# Editing a minibinder against an oxidoreductase dimerisation domain

The binder covers a stretch of β-sheet on its target, along with the adjoining loops and a short helix. This surface mixes hydrophobic side chains with acidic and basic ones. The target is a pyridine nucleotide-disulphide oxidoreductase dimerisation domain-containing protein from Actinomycetes, and the binder is a helical design of 82 residues.

Target sequence: MVVALGTHANKQGRVAGINIGGGYATFPGVIGTAITKVCDLEVARTGLSSEEALVAGYSFVTASVDSTTKAGYFPGSRPIRVKMIAERRSGRLLGAQVVGREAAAKRIDALAICIWNEMTVDQILSLDLAYAPPFAPVWDPVLIAARKAFEAVEADVRQL

Starting binder: SSEEEEIEEIFSGFSEEQKEDIKEDIKFMIKLLGEEGFDSEEEEKEALKKLIEVLDSVELLIFYPLFAKYIKEKEKEKEENQ

Structure prediction before any mutation:
């Protein structure tokens, strides 16, 4: 029970800024943002996890992509995984996760801003994010994840 | 325990695609951890504390057995190299 109570308390604290069920919120568009580094592993999250979205009763899709932090050929390029959790039909970003190395997880702040503004994955896909080989592949991993999430939302709507 | 049953019930509520995605998240994290390893038991314990802050209960349920297996495999490799 101790692990369960601590886990639930942490999740409730992380979602304290989420506007659930009718505009009741302390800080609109803000969902707890966390980042940690374990050795060289970086893990960052914002908004709802898949578990939190499920327990809260959201209907959602998930989209995850494995990419690189720089152009693939550029020295020092490292693996990065970006995950988006998007509400079905609306495409609103409910949460995101970034895992990687070499400050890759700091991309989470762009996603936190997207959640703050209640952006959809369609809108995120349209963002003009910076590119140069030392800083990103031609498509930023955030944009690749947004495209995959948008395609999942679109496929779901067509099946209805 | 009833807490573990609760967490397993939550996990069962995901689609098969979503379950696989969560497993791949955890495998990706463990792969990156494995590239460095840990210098001591104290460093390992501190790493687990940090991960609790960002992993949800379903992820921890999946993480602990996979990480334990990873640690056992590393201990075997160390003994074989002595």
């Amino acid at each position: 029970m101790v692990v369960a109570l601590g886990t639930h308390a942490n999740k409730q604290g992380r979602v304290a800024g989420i506007n659930i069920g009718g505009g009741y919120a302390t800080f609109p568009g803000v969902i707890g943002t966390a980042i940690t580094k374990v050795c060289d592993l970086e893990v960052a999250r914002t908004g709802l996890s898949s578990e939190e979205a499920l327990v809260a009763g959201y209907s959602f899709v998930t989209a995850s992509v494995d990419s690189t932090t720089k152009a693939g050929y550029f020295p020092g390029s490292r693996p990065i995984r970006v995950k988006m959790i998007a509400e079905r039909r609306s495409g609103r970003l409910l949460g995101a996760q970034v895992v990687g190395r070499e400050a890759a997880a700091k991309r989470i702040d762009a996603l936190a801003i997207c959640i703050w503004n209640e952006m959809t994955v369609d809108q995120i896909l349209s963002l003009d994010l910076a590119y140069a080989p030392p800083f990103a592949p031609v498509w930023d991993p955030v944009l690749i994840a947004a495209r995959k999430a948008f395609e999942a939302v679109e496929a779901d709507v067509r099946q209805l | 325990s009833s807490e573990e049953e609760e967490i397993e019930e939550i996990f069962s509520g995901f689609s098969e695609e979503q379950k696989e995605d969560i497993k791949e998240d955890i495998k990706f994290m463990i792969k990156l951890l494995g590239e460095e390893g840990f210098d001591s038991e104290e460093e390992e314990k501190e790493a687990l504390k940090k991960l609790i802050e960002v992993l949800d209960s379903v992820e921890l349920l999946i993480f602990y057995p996979l990480f334990a297996k990873y640690i056992k495999e590393k201990e075997k490799e160390k003994e074989e190299n002595q």

The structures and every change in binding described here come from computation, and none has been checked by experiment. Each round edits the incumbent, meaning the best design so far, and its edits are dropped unless said to carry forward.

## Round 1: Ser2→Glu + Leu32→Arg + Glu36→Leu

Binder Ser2 has no lasting target contact. Leu32 packs against target Leu41, Gly100 and Arg101, while Glu36 lies against target Cys39 and the like-charged Asp40.

Predicted affinity is much lower, and the variant cannot be placed reliably. An arginine beside target Arg101 could be repelled, but the effects of the three edits cannot be separated.

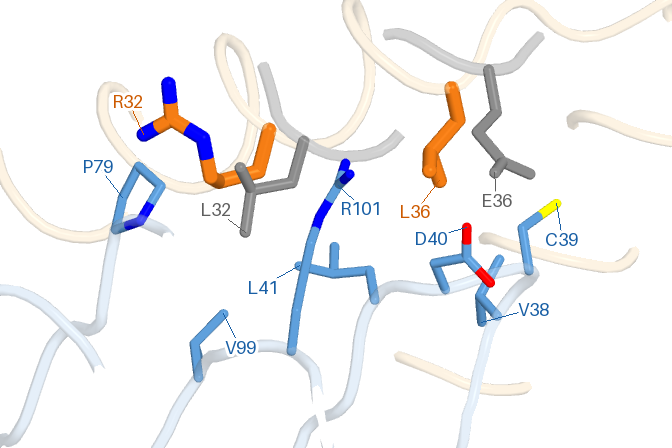
Leu32→Arg and Glu36→Leu near target Cys39, Asp40, Leu41 and Arg101, with old side chains gray, new ones orange and target residues blue. Only one of the repeated predictions is pictured each time, with dashes for its possible hydrogen bonds; the text follows the consensus of the predictions, so the two can differ.

## Round 2: Phe28→Trp

Phe28, on the binder's second helix, nestles among target Asp66, Pro79, Ile80, Arg81 and Val99.

The edit is computed to be strongly unfavorable, leaving no dependable binding mode. The larger indole ring probably does not fit the space that phenylalanine fills.

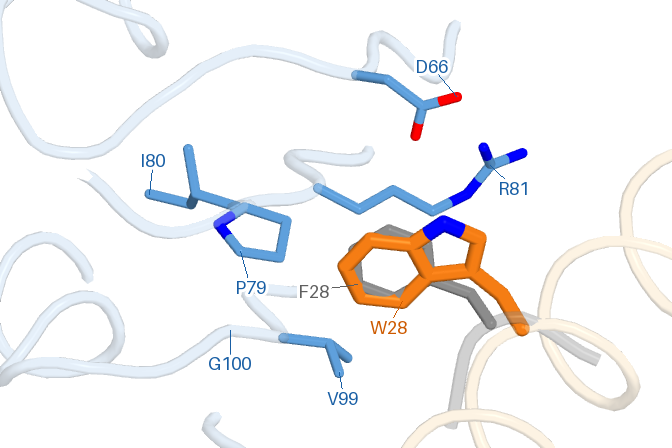
Phe28→Trp among target Asp66, Pro79, Ile80, Arg81 and Val99.

## Round 3: Glu6→Ser + Asp21→Tyr + Val58→Arg

Binder Glu6 makes no persistent contact. Asp21 hydrogen-bonds to target Ser64 and forms salt bridges with Arg81 and Lys83. Val58 rests on target Glu51 and bonds to it through the backbone.

This is a far poorer predicted binder, with an uncertain position on the target. Tyrosine cannot replace aspartate's salt bridges, though the other edits may share the blame.

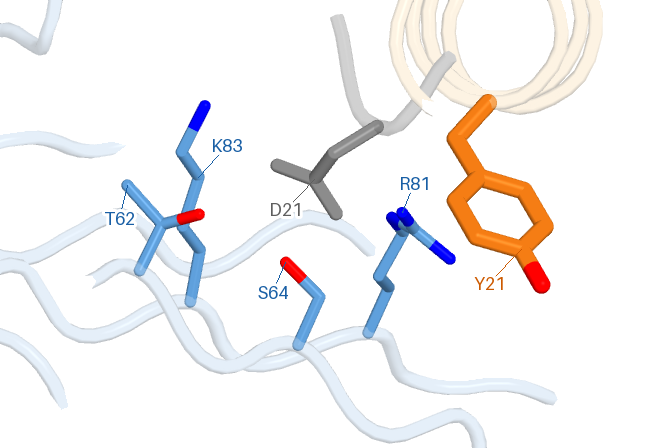
Asp21→Tyr, overlaid on the earlier design's pose, with target Thr62, Ser64, Arg81 and Lys83.

## Round 4: Asp21→Glu + Glu24→Asp + Glu53→Thr

Binder Asp21 engages target Ser64, Arg81 and Lys83. Glu24 only grazes target Arg81, and Glu53 has no regular partner.

The modelled interaction gets much weaker. Glu21 now lies along target Thr62, Ala63 and Ser64 without the old salt bridges, Asp24 pairs with Arg81, and Thr53 remains free. Binder Phe28 loses target Asp66, Pro79 and Ile80, so the new polar contacts may come at the cost of aromatic packing.

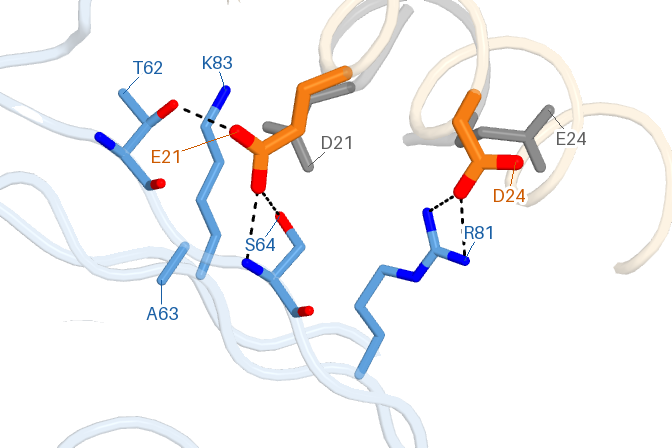
Asp21→Glu and Glu24→Asp beside target Thr62, Ala63, Ser64, Arg81 and Lys83.

## Round 5: Glu35→Leu

Glu35, in the loop after the binder's second helix, forms a salt bridge with target Arg101.

Leucine here is predicted to destabilize the complex greatly, and no trustworthy arrangement emerges. A hydrophobic side chain probably suits this charged loop position poorly.

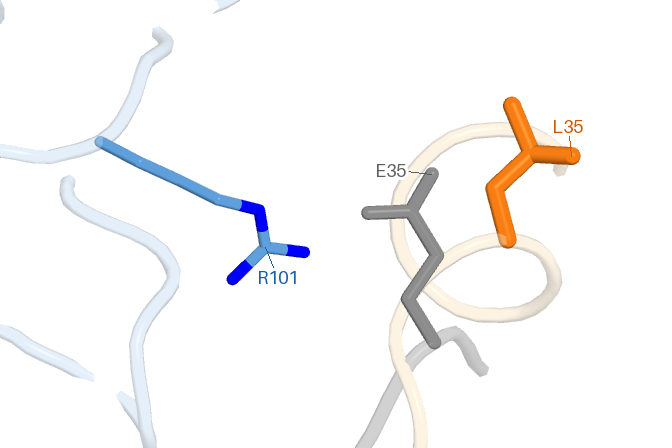
Glu35→Leu next to target Arg101.

## Round 6: Phe14→Leu

Phe14, just after the binder's first helix, covers target Ser50, Glu51, Leu54 and Phe60.

The result is a much poorer predicted binder. Leu14 reaches only target Leu54. Binder Val54 and Glu59 also lose their bonds to target Arg45, while binder Leu55 gains a backbone bond to target Lys11. Leucine seems too small to cover what the flat ring does.

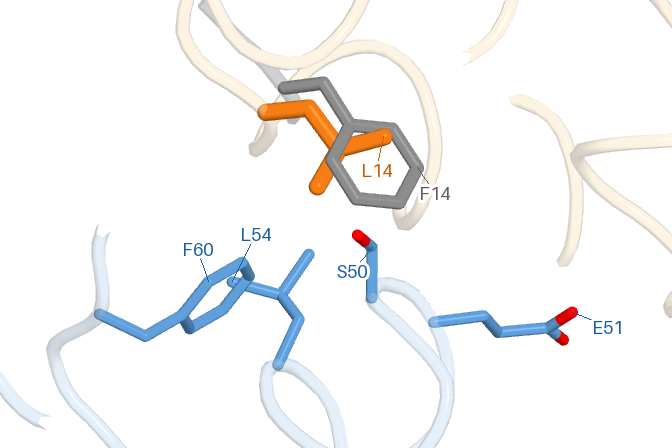
Phe14→Leu with target Ser50, Glu51, Leu54 and Phe60.

## Round 7: Gly13→Met

Gly13 ends the binder's first helix and just brushes target Leu54.

Predicted affinity is higher, and Met13 carries forward in the new incumbent. It too only brushes target Leu54, and binder Phe14 loses target Phe60, so the contacts do not explain the gain. Methionine favors helices more than glycine does and may steady this one.

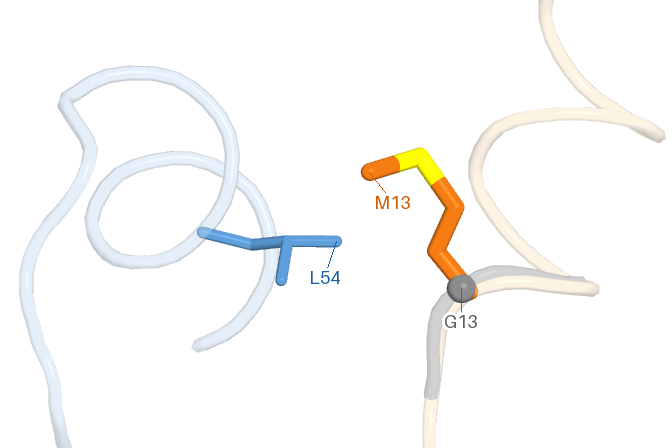
Gly13→Met beside target Leu54.

## Round 8: Leu32→Gln

In the incumbent, binder Leu32 sits against target Leu41, Val99, Gly100 and Arg101, with a backbone hydrogen bond to Arg101.

Predicted affinity is essentially unchanged, so leucine stays. Gln32 keeps the backbone bond, lies against target Leu41 and Pro79, and adds a hydrogen bond to Arg101. Binder Phe14 and Gln18 gain contact with target Phe60, while Met29 and Lys50 lose some packing. The gains and losses plausibly cancel.

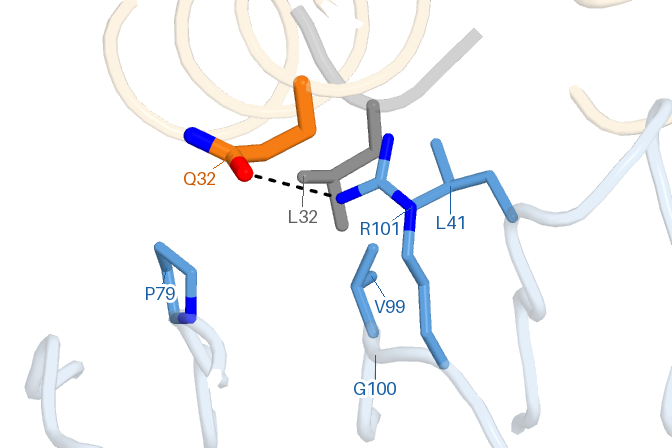
Leu32→Gln among target Leu41, Pro79, Val99, Gly100 and Arg101.

## Round 9: Ser2→Glu + Gln18→Val + Glu36→Leu

Neither Ser2 nor Glu36 holds a steady contact in the incumbent, and binder Gln18 only skims target Phe60 and Thr62.

Together the edits are computed to be highly unfavorable, and the binder's placement becomes doubtful. The contacts offer little explanation. Ser2→Glu and Glu36→Leu also appear in round 1, but neither is tested alone.

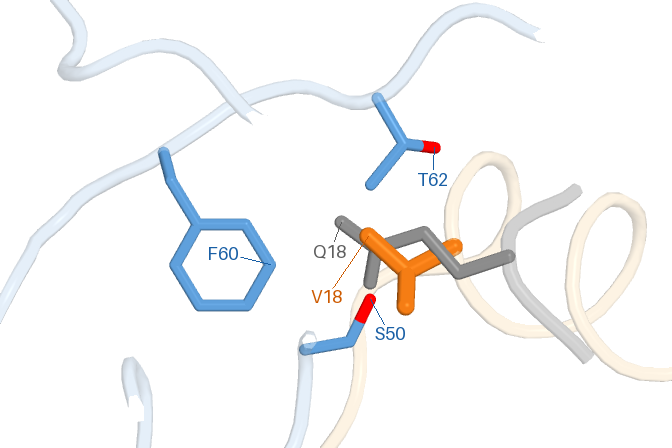
Gln18→Val near target Ser50, Phe60 and Thr62.

## Round 10: Asp21→Glu

Binder Asp21 still bonds to target Ser64, Arg81 and Lys83. This edit keeps its charge and adds one methylene.

Predicted affinity is far lower, with no reliable docking geometry. In these surroundings, the extra length may put the carboxylate out of register with its partners.

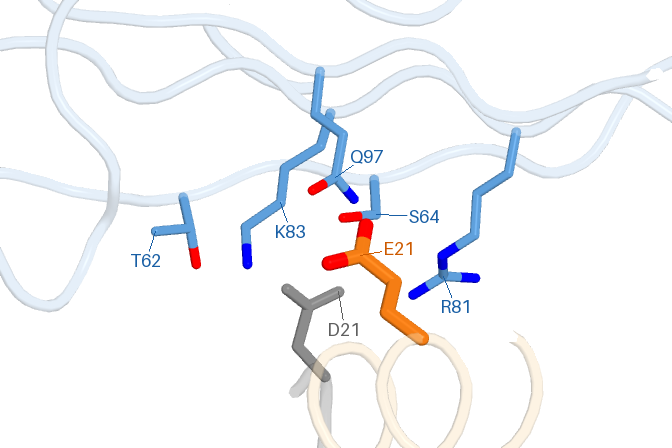
Asp21→Glu, laid onto the earlier design's pose, with target Thr62, Ser64, Arg81 and Lys83.

## Round 11: Glu53→Lys

Glu53, on the binder's third helix, makes only glancing contact with target Lys11.

The charge reversal is predicted to destabilize the complex severely, and the model settles on no clear binding mode. So faint a contact hardly accounts for this, though the acid may contribute longer-range attraction or support the binder's own fold.

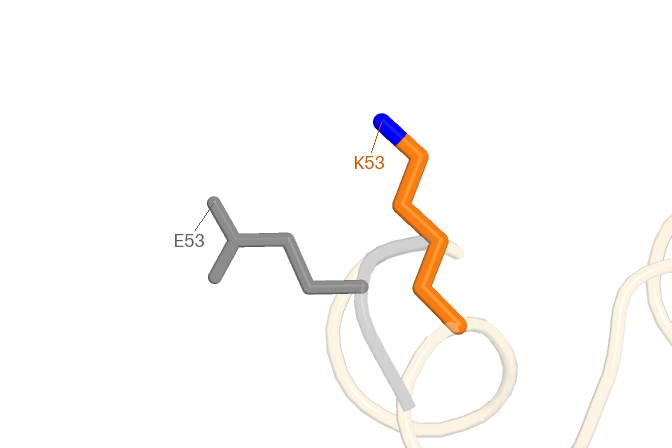
Glu53→Lys, with no target residue close enough to be drawn.

## Round 12: Ile10→Leu + Phe14→Leu + Glu53→Lys

Binder Ile10 leans on target Val55, Phe14 covers Ser50, Glu51 and Leu54, and Glu53 grazes Lys11.

The modelled interaction gets far weaker. Leu10 touches target Glu51 as well as Val55, but Leu14 keeps only Leu54 and Lys53 finds no partner. Binder Asp21 also loses its salt bridge to target Arg81. Phe14→Leu and Glu53→Lys are each unfavorable alone in the predictions, so Leu10's own effect is unknown.

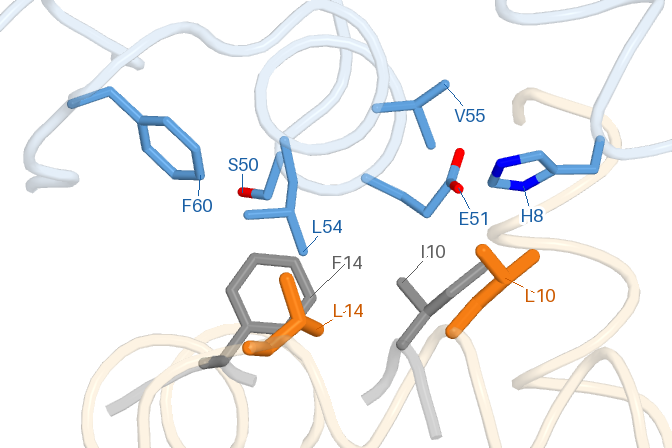
Ile10→Leu and Phe14→Leu against target Ser50, Glu51, Leu54, Val55 and Phe60.

## Round 13: Leu55→Phe + Asp56→Ile + Leu60→Ile

Binder Leu55 lightly touches target Arg45, and Leu60 has no stable contact. Asp56, just before the fourth helix, hydrogen-bonds to target Ser49 and sits against the like-charged Glu51.

This variant is a much poorer predicted binder and cannot be positioned with confidence. Isoleucine removes a possible repulsion, but also the side chain's ability to bond to Ser49 or cap the helix. That may matter, although no edit is isolated here.

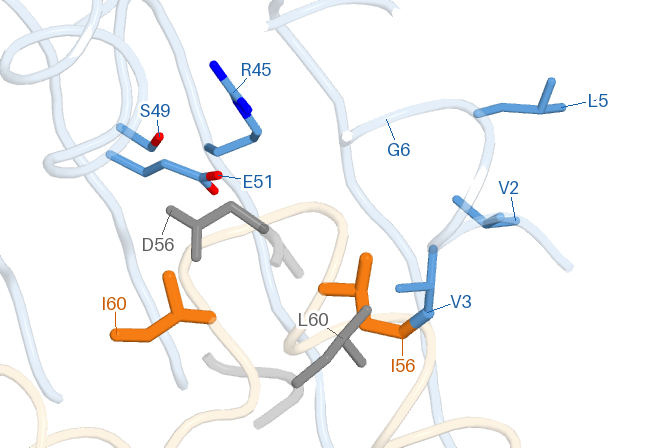
Asp56→Ile and Leu60→Ile near target Val2, Val3, Arg45, Ser49 and Glu51.

## Round 14: Phe14→Met

The ring of binder Phe14 spans target Ser50, Glu51 and Leu54.

Methionine is computed to be very unfavorable. It retains target Glu51 and Leu54 but, like leucine, misses Ser50. New packing by binder Ile10 and Gln18 does not compensate, which suggests that the site needs the ring's shape as well as its hydrophobicity.

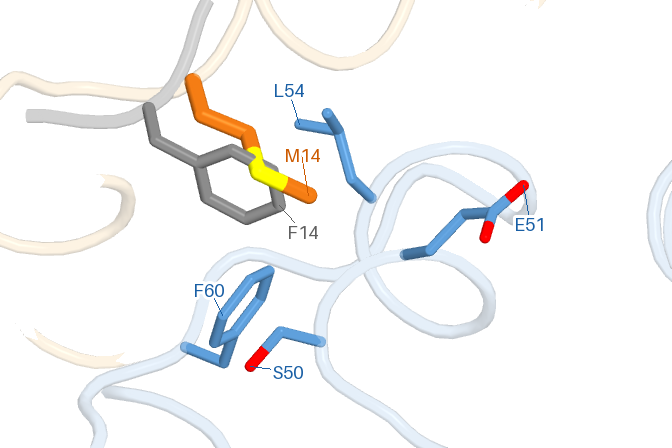
Phe14→Met with target Ser50, Glu51, Leu54 and Phe60.

## Round 15: Asp21→Glu + Leu51→Ile + Glu59→Gln

Binder Asp21 bonds to target Ser64, Arg81 and Lys83. Leu51 rests on target Val38, and Glu59 forms a salt bridge with target Arg45.

The modelled interaction gets stronger, and all three edits carry forward. Glu21 stretches along target Thr62, Ala63 and Ser64, hydrogen-bonding to Thr62 and the Ser64 backbone while keeping the Lys83 salt bridge. Ile51 stays on target Val38, and Gln59 bonds to target Gln97. Binder Asp25 gains a bond to target Ser64 and Phe14 regains Phe60, although binder Val54 loses its bond to Arg45.

Asp21→Glu alone sharply lowers predicted affinity, so the gain belongs to the combination. The other edits may let the binder settle where the longer acid fits.

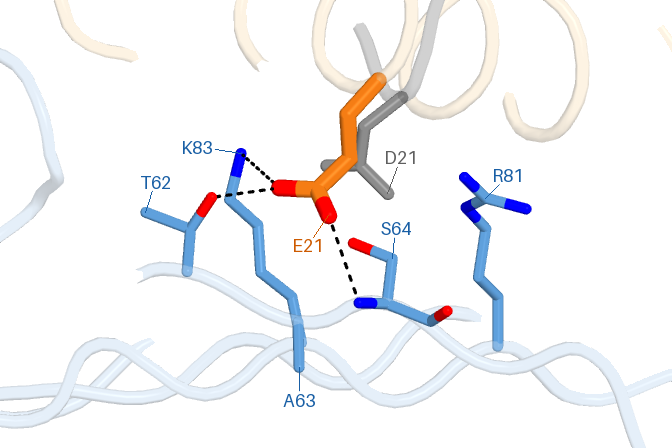
Asp21→Glu along target Thr62, Ala63, Ser64, Arg81 and Lys83.

## Round 16: Glu21→His

Binder Glu21 now lies along the target strand from Thr62 to Ser64 and pairs with Lys83.

Predicted affinity is much lower. His21 keeps only the hydrogen bond to target Thr62, and the binder shifts. Its Met29 leaves target Leu41 and Val43, and its Phe14 leaves Phe60. Losing the negative charge probably loosens the second helix, despite new contacts by binder Leu32 and Glu36.

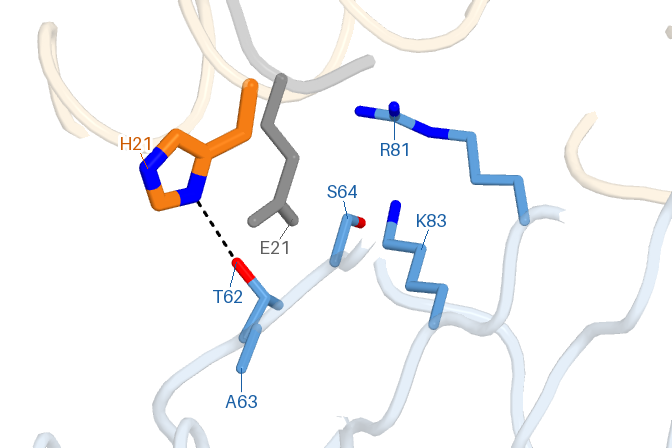
Glu21→His beside target Thr62, Ala63, Ser64, Arg81 and Lys83.

## Round 17: Phe38→His

Phe38, in the loop between the binder's second and third helices, packs against target Val38 and Cys39.

Histidine is predicted to destabilize the complex heavily, leaving the binding mode unresolved. Its smaller, more polar ring is probably a poor match for these hydrophobic partners.

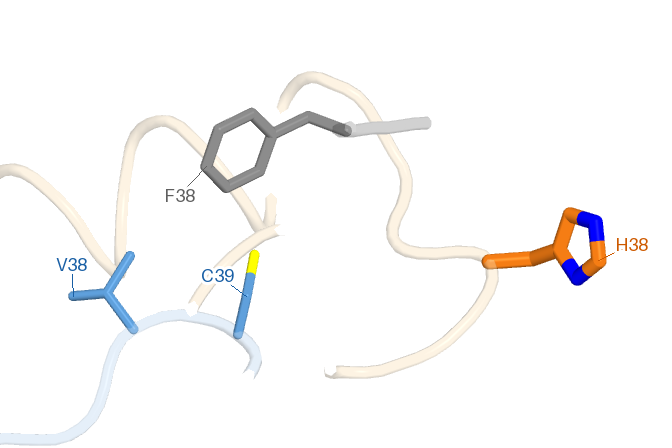
Phe38→His, superposed on the earlier design's pose, with target Val38 and Cys39.

## The final design

The best design is that of round 15, carrying Gly13→Met + Asp21→Glu + Leu51→Ile + Glu59→Gln. It is a far better predicted binder than the start, and its interface is modelled with confidence. Met13 now packs against target Leu54.

Final binder: SSEEEEIEEIFSMFSEEQKEEIKEDIKFMIKLLGEEGFDSEEEEKEALKKIIEVLDSVQLLIFYPLFAKYIKEKEKEKEENQ

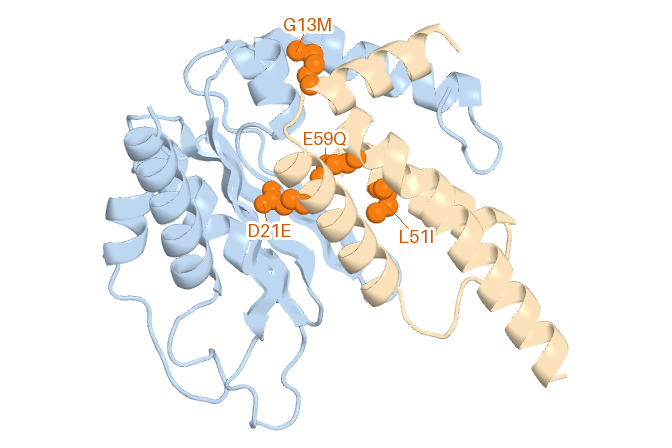
The final complex, with the target pale blue, the binder pale orange and the side chains that differ from the start as orange spheres.

## What this target wants from a binder

The predictions favor phenylalanine at three binder positions: 14 over target Ser50, Leu54 and Phe60, 28 between target Pro79, Arg81 and Val99, and 38 on target Val38 and Cys39. Binder Met29, Leu33, Ile51 and Val54 complete the hydrophobic cover around target Val38, Leu41 and Val43, though none is tested alone. Position 32 accepts leucine or glutamine, and position 13 favors methionine over glycine.

Facing target Ser64, Arg81 and Lys83, the models favor an acid at binder position 21, alongside the untested Asp25. Glutamate at 21 is favored only in the design that also has Ile51 and Gln59. Binder Asp56, Ser57 and Val58 supply hydrogen bonds around target Ser49 and Glu51.

The predictions argue against replacing the three phenylalanines, even with similar residues, and against removing the charge at position 21. They also favor keeping binder Glu35 and Glu53, although neither has a steady target contact in the final model.